Q: Which surface does this nanobody cover on its target, molybdopterin-guanine dinucleotide biosynthesis protein B from Planifilum?

Target: MLRWIPPVVQVVGYSNSGKTTLICRLIPLLARRGIRVGTLKHHAGALDLDRRGKDTWRHREAGARVVSIAAENQSAVWYREPRRMEELLTHYAGVDVVLAEGFKEADYPKLVVLREKEHAHLLERLTNIRAVVSWFPPDRPFFPWYGIDQVEAVAGEVLSVLRESNGDGFA

Starting binder: EVQLVESGGGVVQPGGSLRLSCVASRITVGKRFMAWYRQTPGNQRDWLATIKPDGRTNYADSVKGRFTVSRDNAKNTVYLQMNSLRPEDTALYYCRDILYDYWGQGTLVTVSS

Co-folded model of the target and the binder:
Amino acid sequence: MLRWIPPVVQVVGYSNSGKTTLICRLIPLLARRGIRVGTLKHHAGALDLDRRGKDTWRHREAGARVVSIAAENQSAVWYREPRRMEELLTHYAGVDVVLAEGFKEADYPKLVVLREKEHAHLLERLTNIRAVVSWFPPDRPFFPWYGIDQVEAVAGEVLSVLRESNGDGFA
Amino acid sequence: EVQLVESGGGVVQPGGSLRLSCVASRITVGKRFMAWYRQTPGNQRDWLATIKPDGRTNYADSVKGRFTVSRDNAKNTVYLQMNSLRPEDTALYYCRDILYDYWGQGTLVTVSS
């Protein structure tokens, strides 16, 4: 198994802070540079993405531990059991950067999204913070700080992580 | 200073082929995300193709199957092979180091009968 994974930038924050909206705004900005983006999301609790009664659902109910489908326009893989973030990242060799929504305890570079000033205590519990993205103006930021609508500036932080990962390449 | 110098543009008939070159100085193209763009008058520059340090490539749908990006690391040069050219491919073509925002000056391609 290949050990190389693409650079990861985490987007972290409390529920409903705007993480998904920010990720969805970043993707087209990166794509217009020819950067292929993967995403990975932490979901708390149980999740049921496959529909009851579908062939793949029936395979899983019969006991298959891994189920895949290959369609003309897309593919999917379902694992019956939870997989660690590191294991899931091995599937991303085809992209240039992974935007990971959540996974607060992981140590990848983080963009921290804050909806309210009271949520700023989260900054004290996180590692490897590259920038804060907030719905409110900062008072005295210790980190690079952007408003939620400054999406091009936030994309600049993602580009910086990519630059660091590829060496500087100056002659 | 970093310089990207495009060449190989010219006039070609529809259905023809052309190969563009982008010679770089002060950077190593094999360590950079290098891309080709094109621009028609009055429009933004459109992304066409990218080649990455590991050699992987990706293409805009409008040129996929007709254009190929490649490089020669010994010559520090990136290429764009353009086949099955159409009049709508007429544009100024640019090379870009996309993570550091270095641009070349452009080379003109005209596709006309």

A: It covers a helix end and loop at target R32 to R36, the loop around D96, and the last helix and tail, from L159 to A171. Every structure and binding effect discussed here is computed, not measured.

Q: With binder mutations R26→G, F33→L and L99→I, does it hold the target any differently?

A: Yes, its predicted hold is far weaker. In the starting design, our incumbent, R26 hydrogen-bonds to target A171 backbone to backbone, F33 rests on target D96, and L99 lies against target L159, L162 and R163. The candidate has no reliable pose, so its contacts cannot explain the loss.

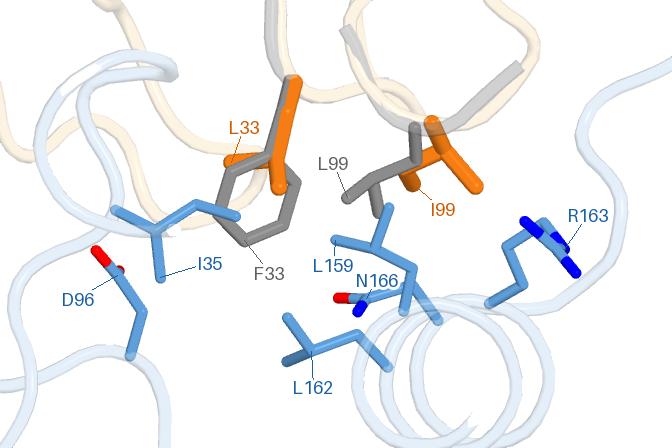
L99→I and F33→L laid onto the incumbent's pose near target D96 and L162, with old side chains gray, new ones orange and target residues blue. Dashes in these pictures mark polar contacts in a single prediction; the text goes by what most predictions agree on, which may be fewer bonds.

Q: Are R96→G and L99→Q bad news for binding?

A: Very bad news, as predicted, with no dependable pose. Glycine removes a positive charge near target R33, but glutamine puts a polar amide where leucine meets the target's leucines, which may cost more.

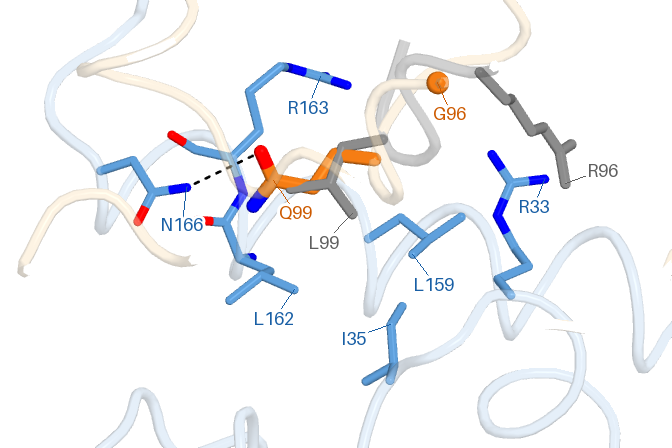
L99→Q and R96→G, with target R33, L159 and L162.

Q: Tell me what P53→L, L99→P and Y100→I do to affinity.

A: They lower predicted affinity sharply and leave the placement uncertain. Binder P53 only grazes target N166, while Y100 lies against target R163 and F170. Proline may distort the CDR3 loop where its backbone bonds to target R163.

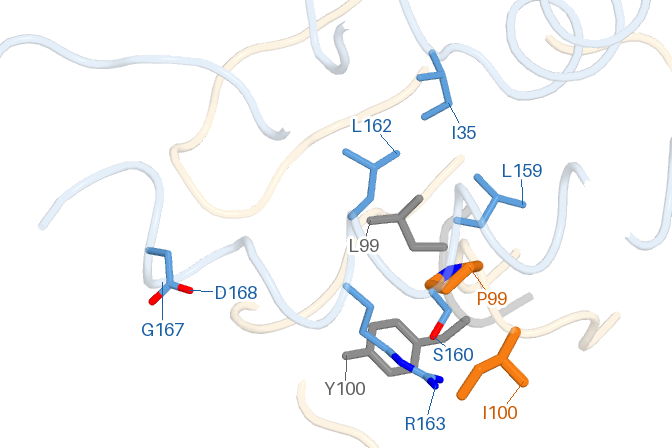
L99→P and Y100→I, with target L159, L162 and R163.

Q: Relative to the incumbent, would R32→K, T50→E and Y100→H be expected to raise or lower binding?

A: Lower it greatly, most likely, and no clear pose emerges. Binder R32's hydrogen bond to the backbone of target D168 and Y100's packing are both at stake, and glutamate may bury a charge near target G34.

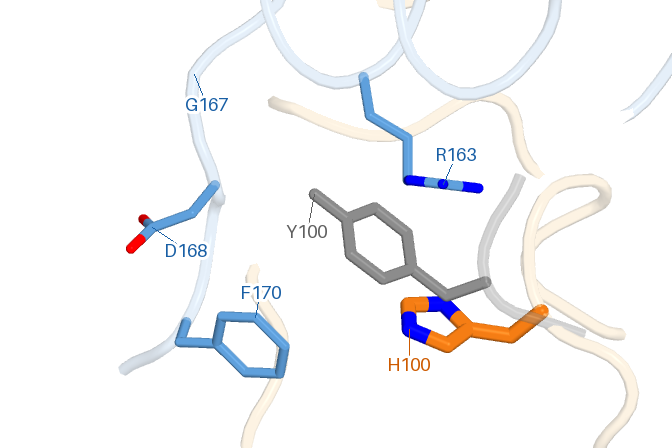
Y100→H laid onto the incumbent's pose, with target R163 and F170.

Q: Does the candidate with I27→M, P53→I and L99→A still hold on as well?

A: No, its modelled hold is far poorer, with no settled position. Binder I27 normally touches target F170, and alanine is probably too short to replace L99 against the target helix.

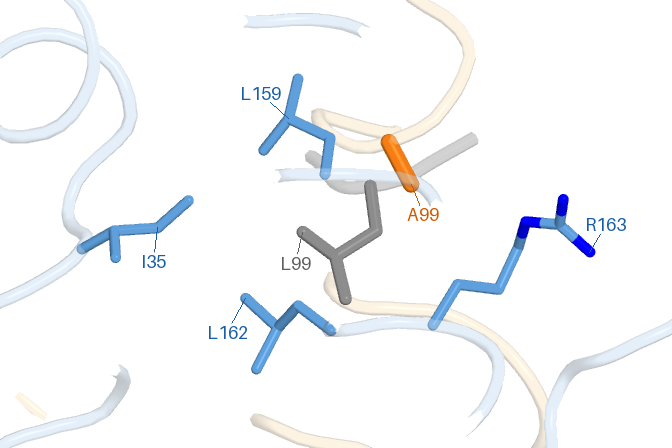
L99→A, with target L159, L162 and R163.

Q: If we swap in R32→S, R56→Y and L99→Y, does the hold change?

A: Yes, it is predicted to weaken. Y99 still meets the target helix and hydrogen-bonds to its L162 backbone. However, S32 loses the target's tail, Y56 gives up the salt bridge to target D96, and binder I98 loses its backbone bond to target R33.

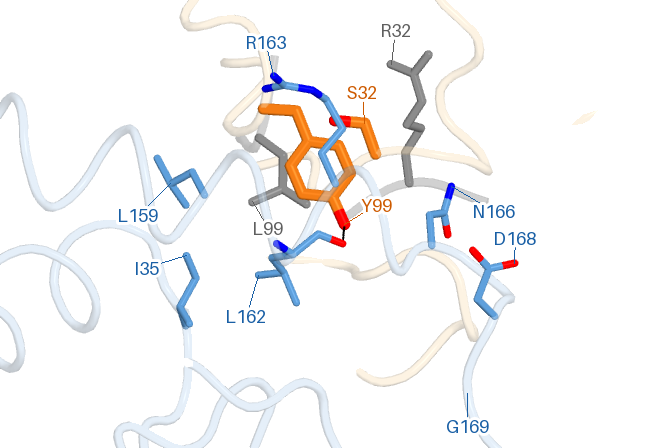
L99→Y and R32→S, with target L162, R163 and D168.

Q: Is pairing R32→I with R56→P bad news?

A: Yes, predicted binding falls. I32 only brushes the target's tail, and P56 barely reaches target R36. Losing the arginines' salt bridge to target D96 and hydrogen bonds to target G94 and D168 plausibly outweighs some new packing along the tail.

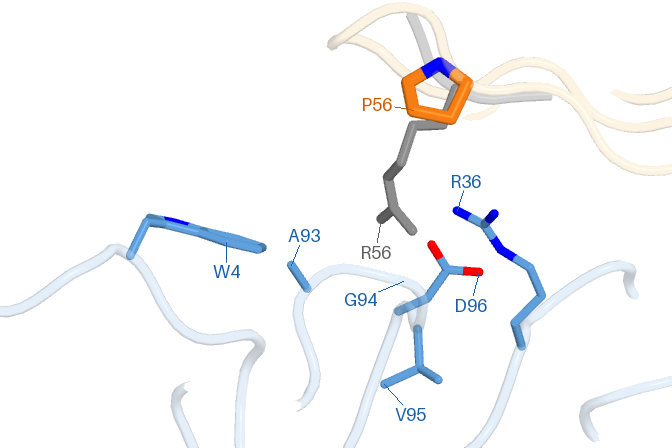
R56→P, with target R36, G94 and D96.

Q: What do F33→W and N58→I do to affinity?

A: They leave predicted affinity about unchanged, so the incumbent stays. W33 keeps target D96 and adds a hydrogen bond to target N166, which phenylalanine's ring cannot donate. I58 loses the bond to target G34's backbone, and several tail contacts go. Gains and losses may cancel.

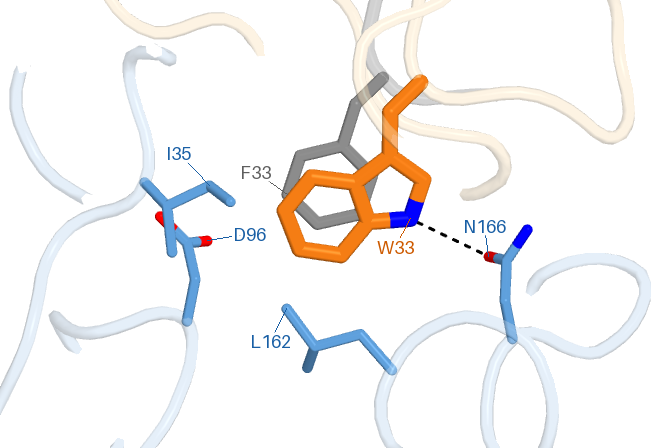
F33→W, with target D96 and N166.

Q: Would R32→W, T50→I and L99→V be expected to raise or lower binding?

A: Lower it, by a wide margin, with no trustworthy pose. Valine may not reach the target helix as leucine does, and tryptophan may not reproduce binder R32's bond to target D168.

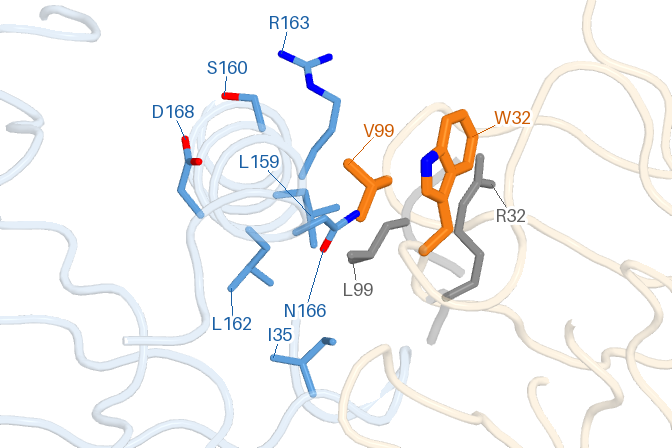
L99→V and R32→W, with target L162, R163 and D168.

Q: With F33→E, R56→W and Y102→I, does the binder hold on as well as before?

A: No, it is predicted to hold far less well, and its placement is unresolved. Y102 only skims target F170, but F33 and R56 both meet target D96. Adding a negative charge there while removing a positive one probably causes repulsion.

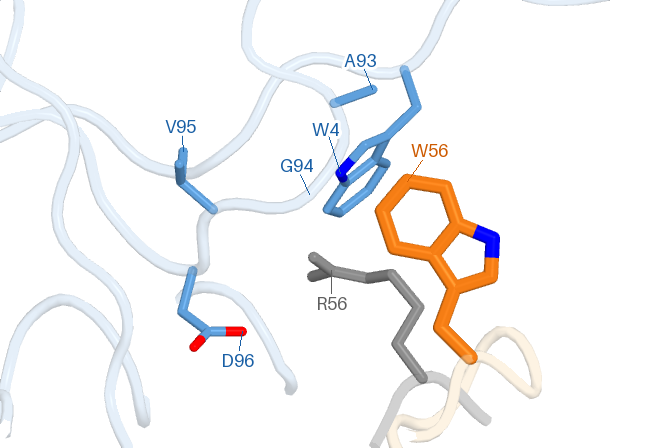
R56→W, with target W4, G94 and D96.

Q: If we swap in F33→W and L99→F, is the hold any different?

A: Yes, the predicted hold is better, and this becomes the incumbent. W33 spans target D96 and N166, while F99 covers the same helix residues as leucine, without the backbone bond. Binder N58 gains a hydrogen bond to target D96, though some tail contacts go. The larger rings may fill the space better, but neither earns sole credit.

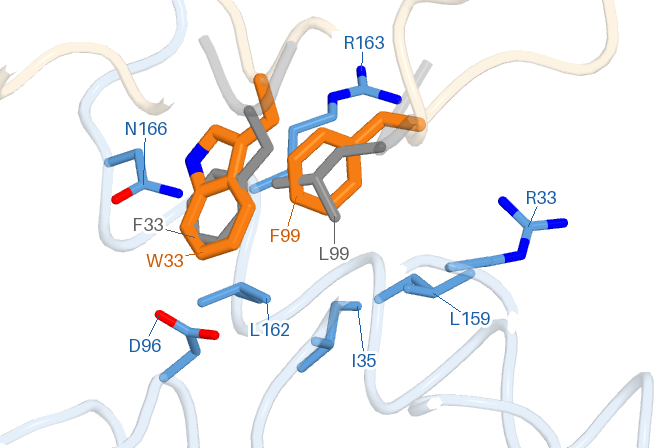
L99→F and F33→W, with target D96, L162 and N166.

Q: Are R32→N, F99→Y and Y100→V bad news for this incumbent?

A: Yes, computed binding drops steeply, without a credible pose. Binder R32 now hardly touches the target, so likelier causes are a hydroxyl added beside the target's leucines or the loss of Y100's ring from target F170.

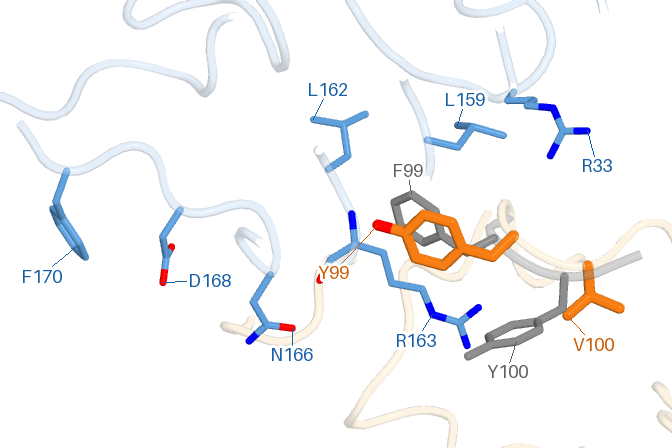
F99→Y and Y100→V, with target L159, L162 and F170.

Q: Tell me how W33→V, K52→R and R56→L affect affinity.

A: Predicted affinity falls a long way, and the pose is undetermined. Valine probably cannot span target D96 and N166. Arginine keeps the charge K52 offers target D96 but changes its reach, and R56's contact with target W4 is also at risk.

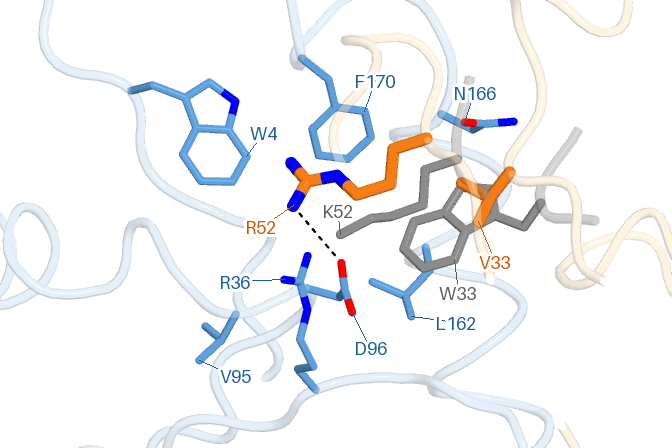
K52→R and W33→V, with target R36, D96 and N166.

Q: Should T50→L, N58→D and F99→W raise or lower binding?

A: Lower it heavily, the prediction says, with no firm placement. Binder N58 hydrogen-bonds to target G34, R36 and D96, and the last could repel aspartate. Tryptophan may also be too bulky for F99's place against the helix.

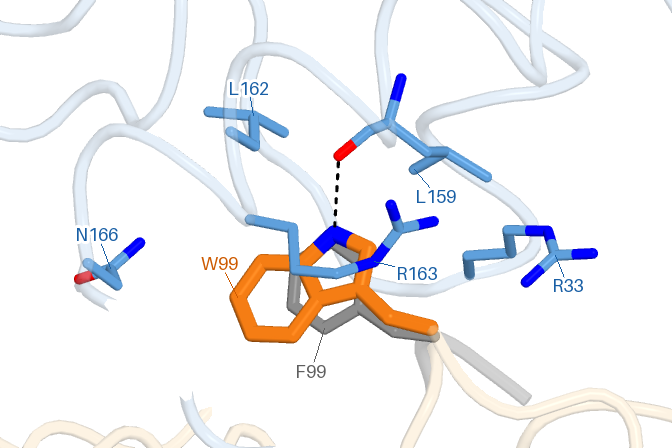
F99→W, with target L159, L162 and R163.

Q: Does the candidate with R32→S, T57→W and F99→L hold on as well?

A: Yes, even better by prediction, and it becomes the incumbent. L99 regains its backbone bond to target R163, and position 57, previously without steady contact, bonds through its backbone to target R36. Binder K31 and W33 gain hydrogen bonds to target N166. S32, like the arginine it replaces, only grazes the tail, so that mutation may cost little here.

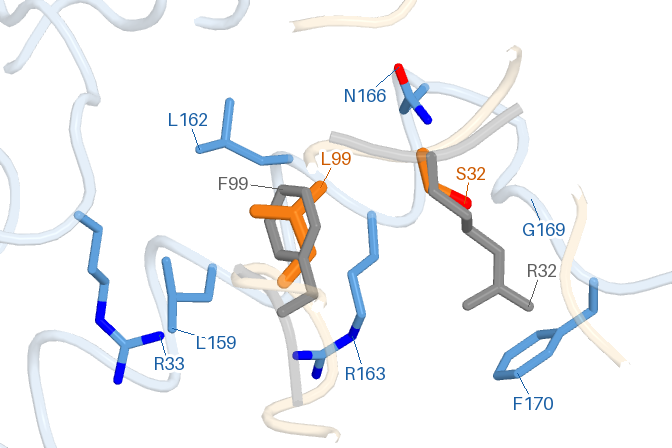
F99→L and R32→S, with target L162, R163 and G169.

Q: Does swapping in K31→P, Y100→F and D101→R change the hold?

A: Yes, the modelled hold is much weaker, with no convincing pose. Binder D101 forms a salt bridge with target R33, so reversing its charge probably repels that arginine. Proline could also disturb K31's backbone bond to target N166.

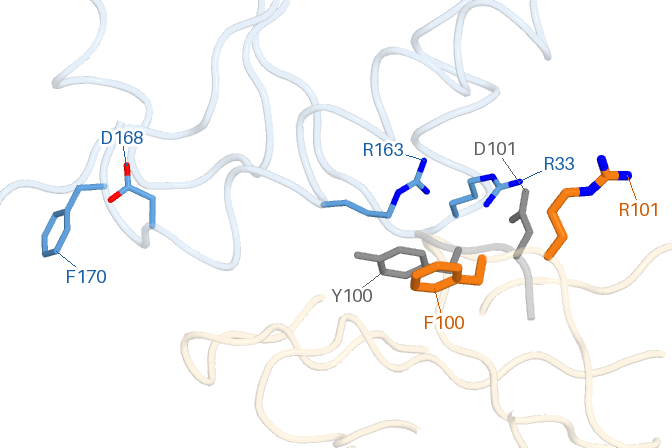
Y100→F and D101→R, with target R33, R163 and F170.

Q: Are T28→I, I98→V and Y100→W bad news?

A: No, they are good news for predicted binding, and all three carry forward. I28 keeps the backbone bond to target G169 and adds packing against target G169 and A171. V98 keeps target R33 but releases I35, while W100 offers target R163 and F170 a broader ring. Fuller coverage of the tail may explain the gain.

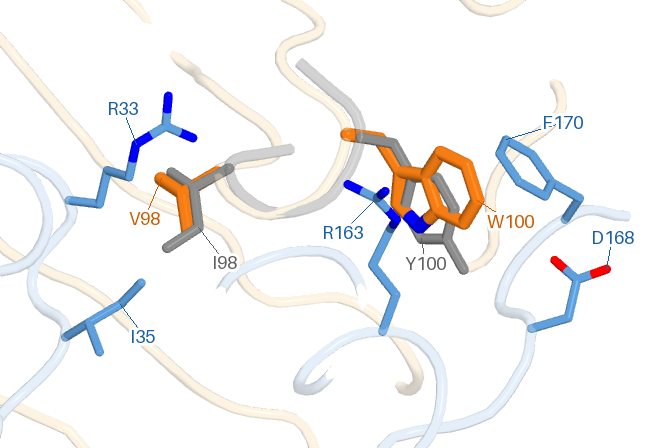
I98→V and Y100→W, with target R33, R163 and F170.

Q: What do P53→V, N58→K and W100→Y do to affinity?

A: They cut predicted affinity severely, leaving no reliable pose. Tyrosine serves at 100 in earlier incumbents, so suspicion falls on the others. Lysine puts a positive charge beside target R36 and may forfeit N58's bond to target G34, while losing proline could loosen CDR2.

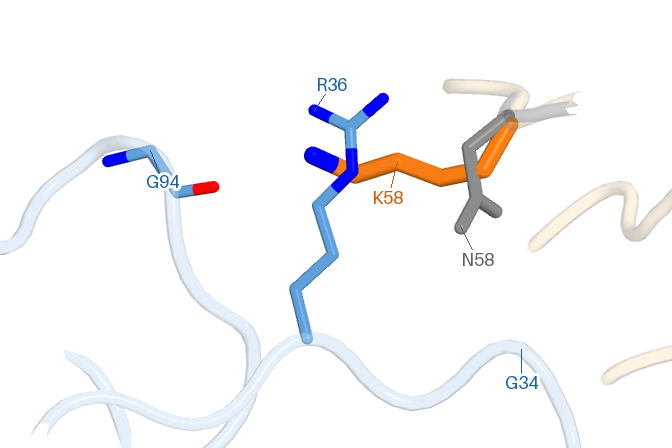
N58→K laid onto the incumbent's pose, with target G34, R36 and G94.

Q: Which design comes out best?

A: The one carrying T28→I, R32→S, F33→W, T57→W, I98→V and Y100→W, predicted to bind far better than the start: EVQLVESGGGVVQPGGSLRLSCVASRIIVGKSWMAWYRQTPGNQRDWLATIKPDGRWNYADSVKGRFTVSRDNAKNTVYLQMNSLRPEDTALYYCRDVLWDYWGQGTLVTVSS

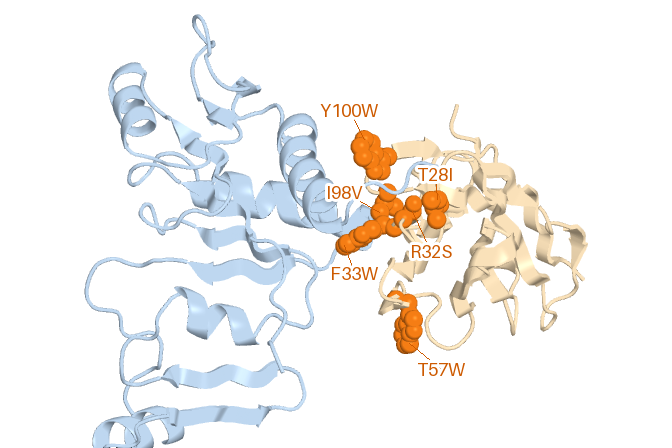
The whole final complex, target pale blue and binder pale orange, with side chains that differ from the start as orange spheres.

Q: What does this target want from a binder?

A: The predictions favor hydrophobic packing along its last helix and tail: leucine or phenylalanine at binder position 99, a large aromatic at 100 and isoleucine at 28. Tryptophan at 33 links target I35, D96 and N166. Polar anchors complete the interface, with binder K52 and R56 pairing with target D96, D101 with target R33, and N58 with the backbone of target G34.

The predictions disfavor candidates with small, beta-branched or polar residues at 99, or new like charges facing target D96, R33 or R36. Because every candidate combines mutations, these preferences for individual positions remain inferences.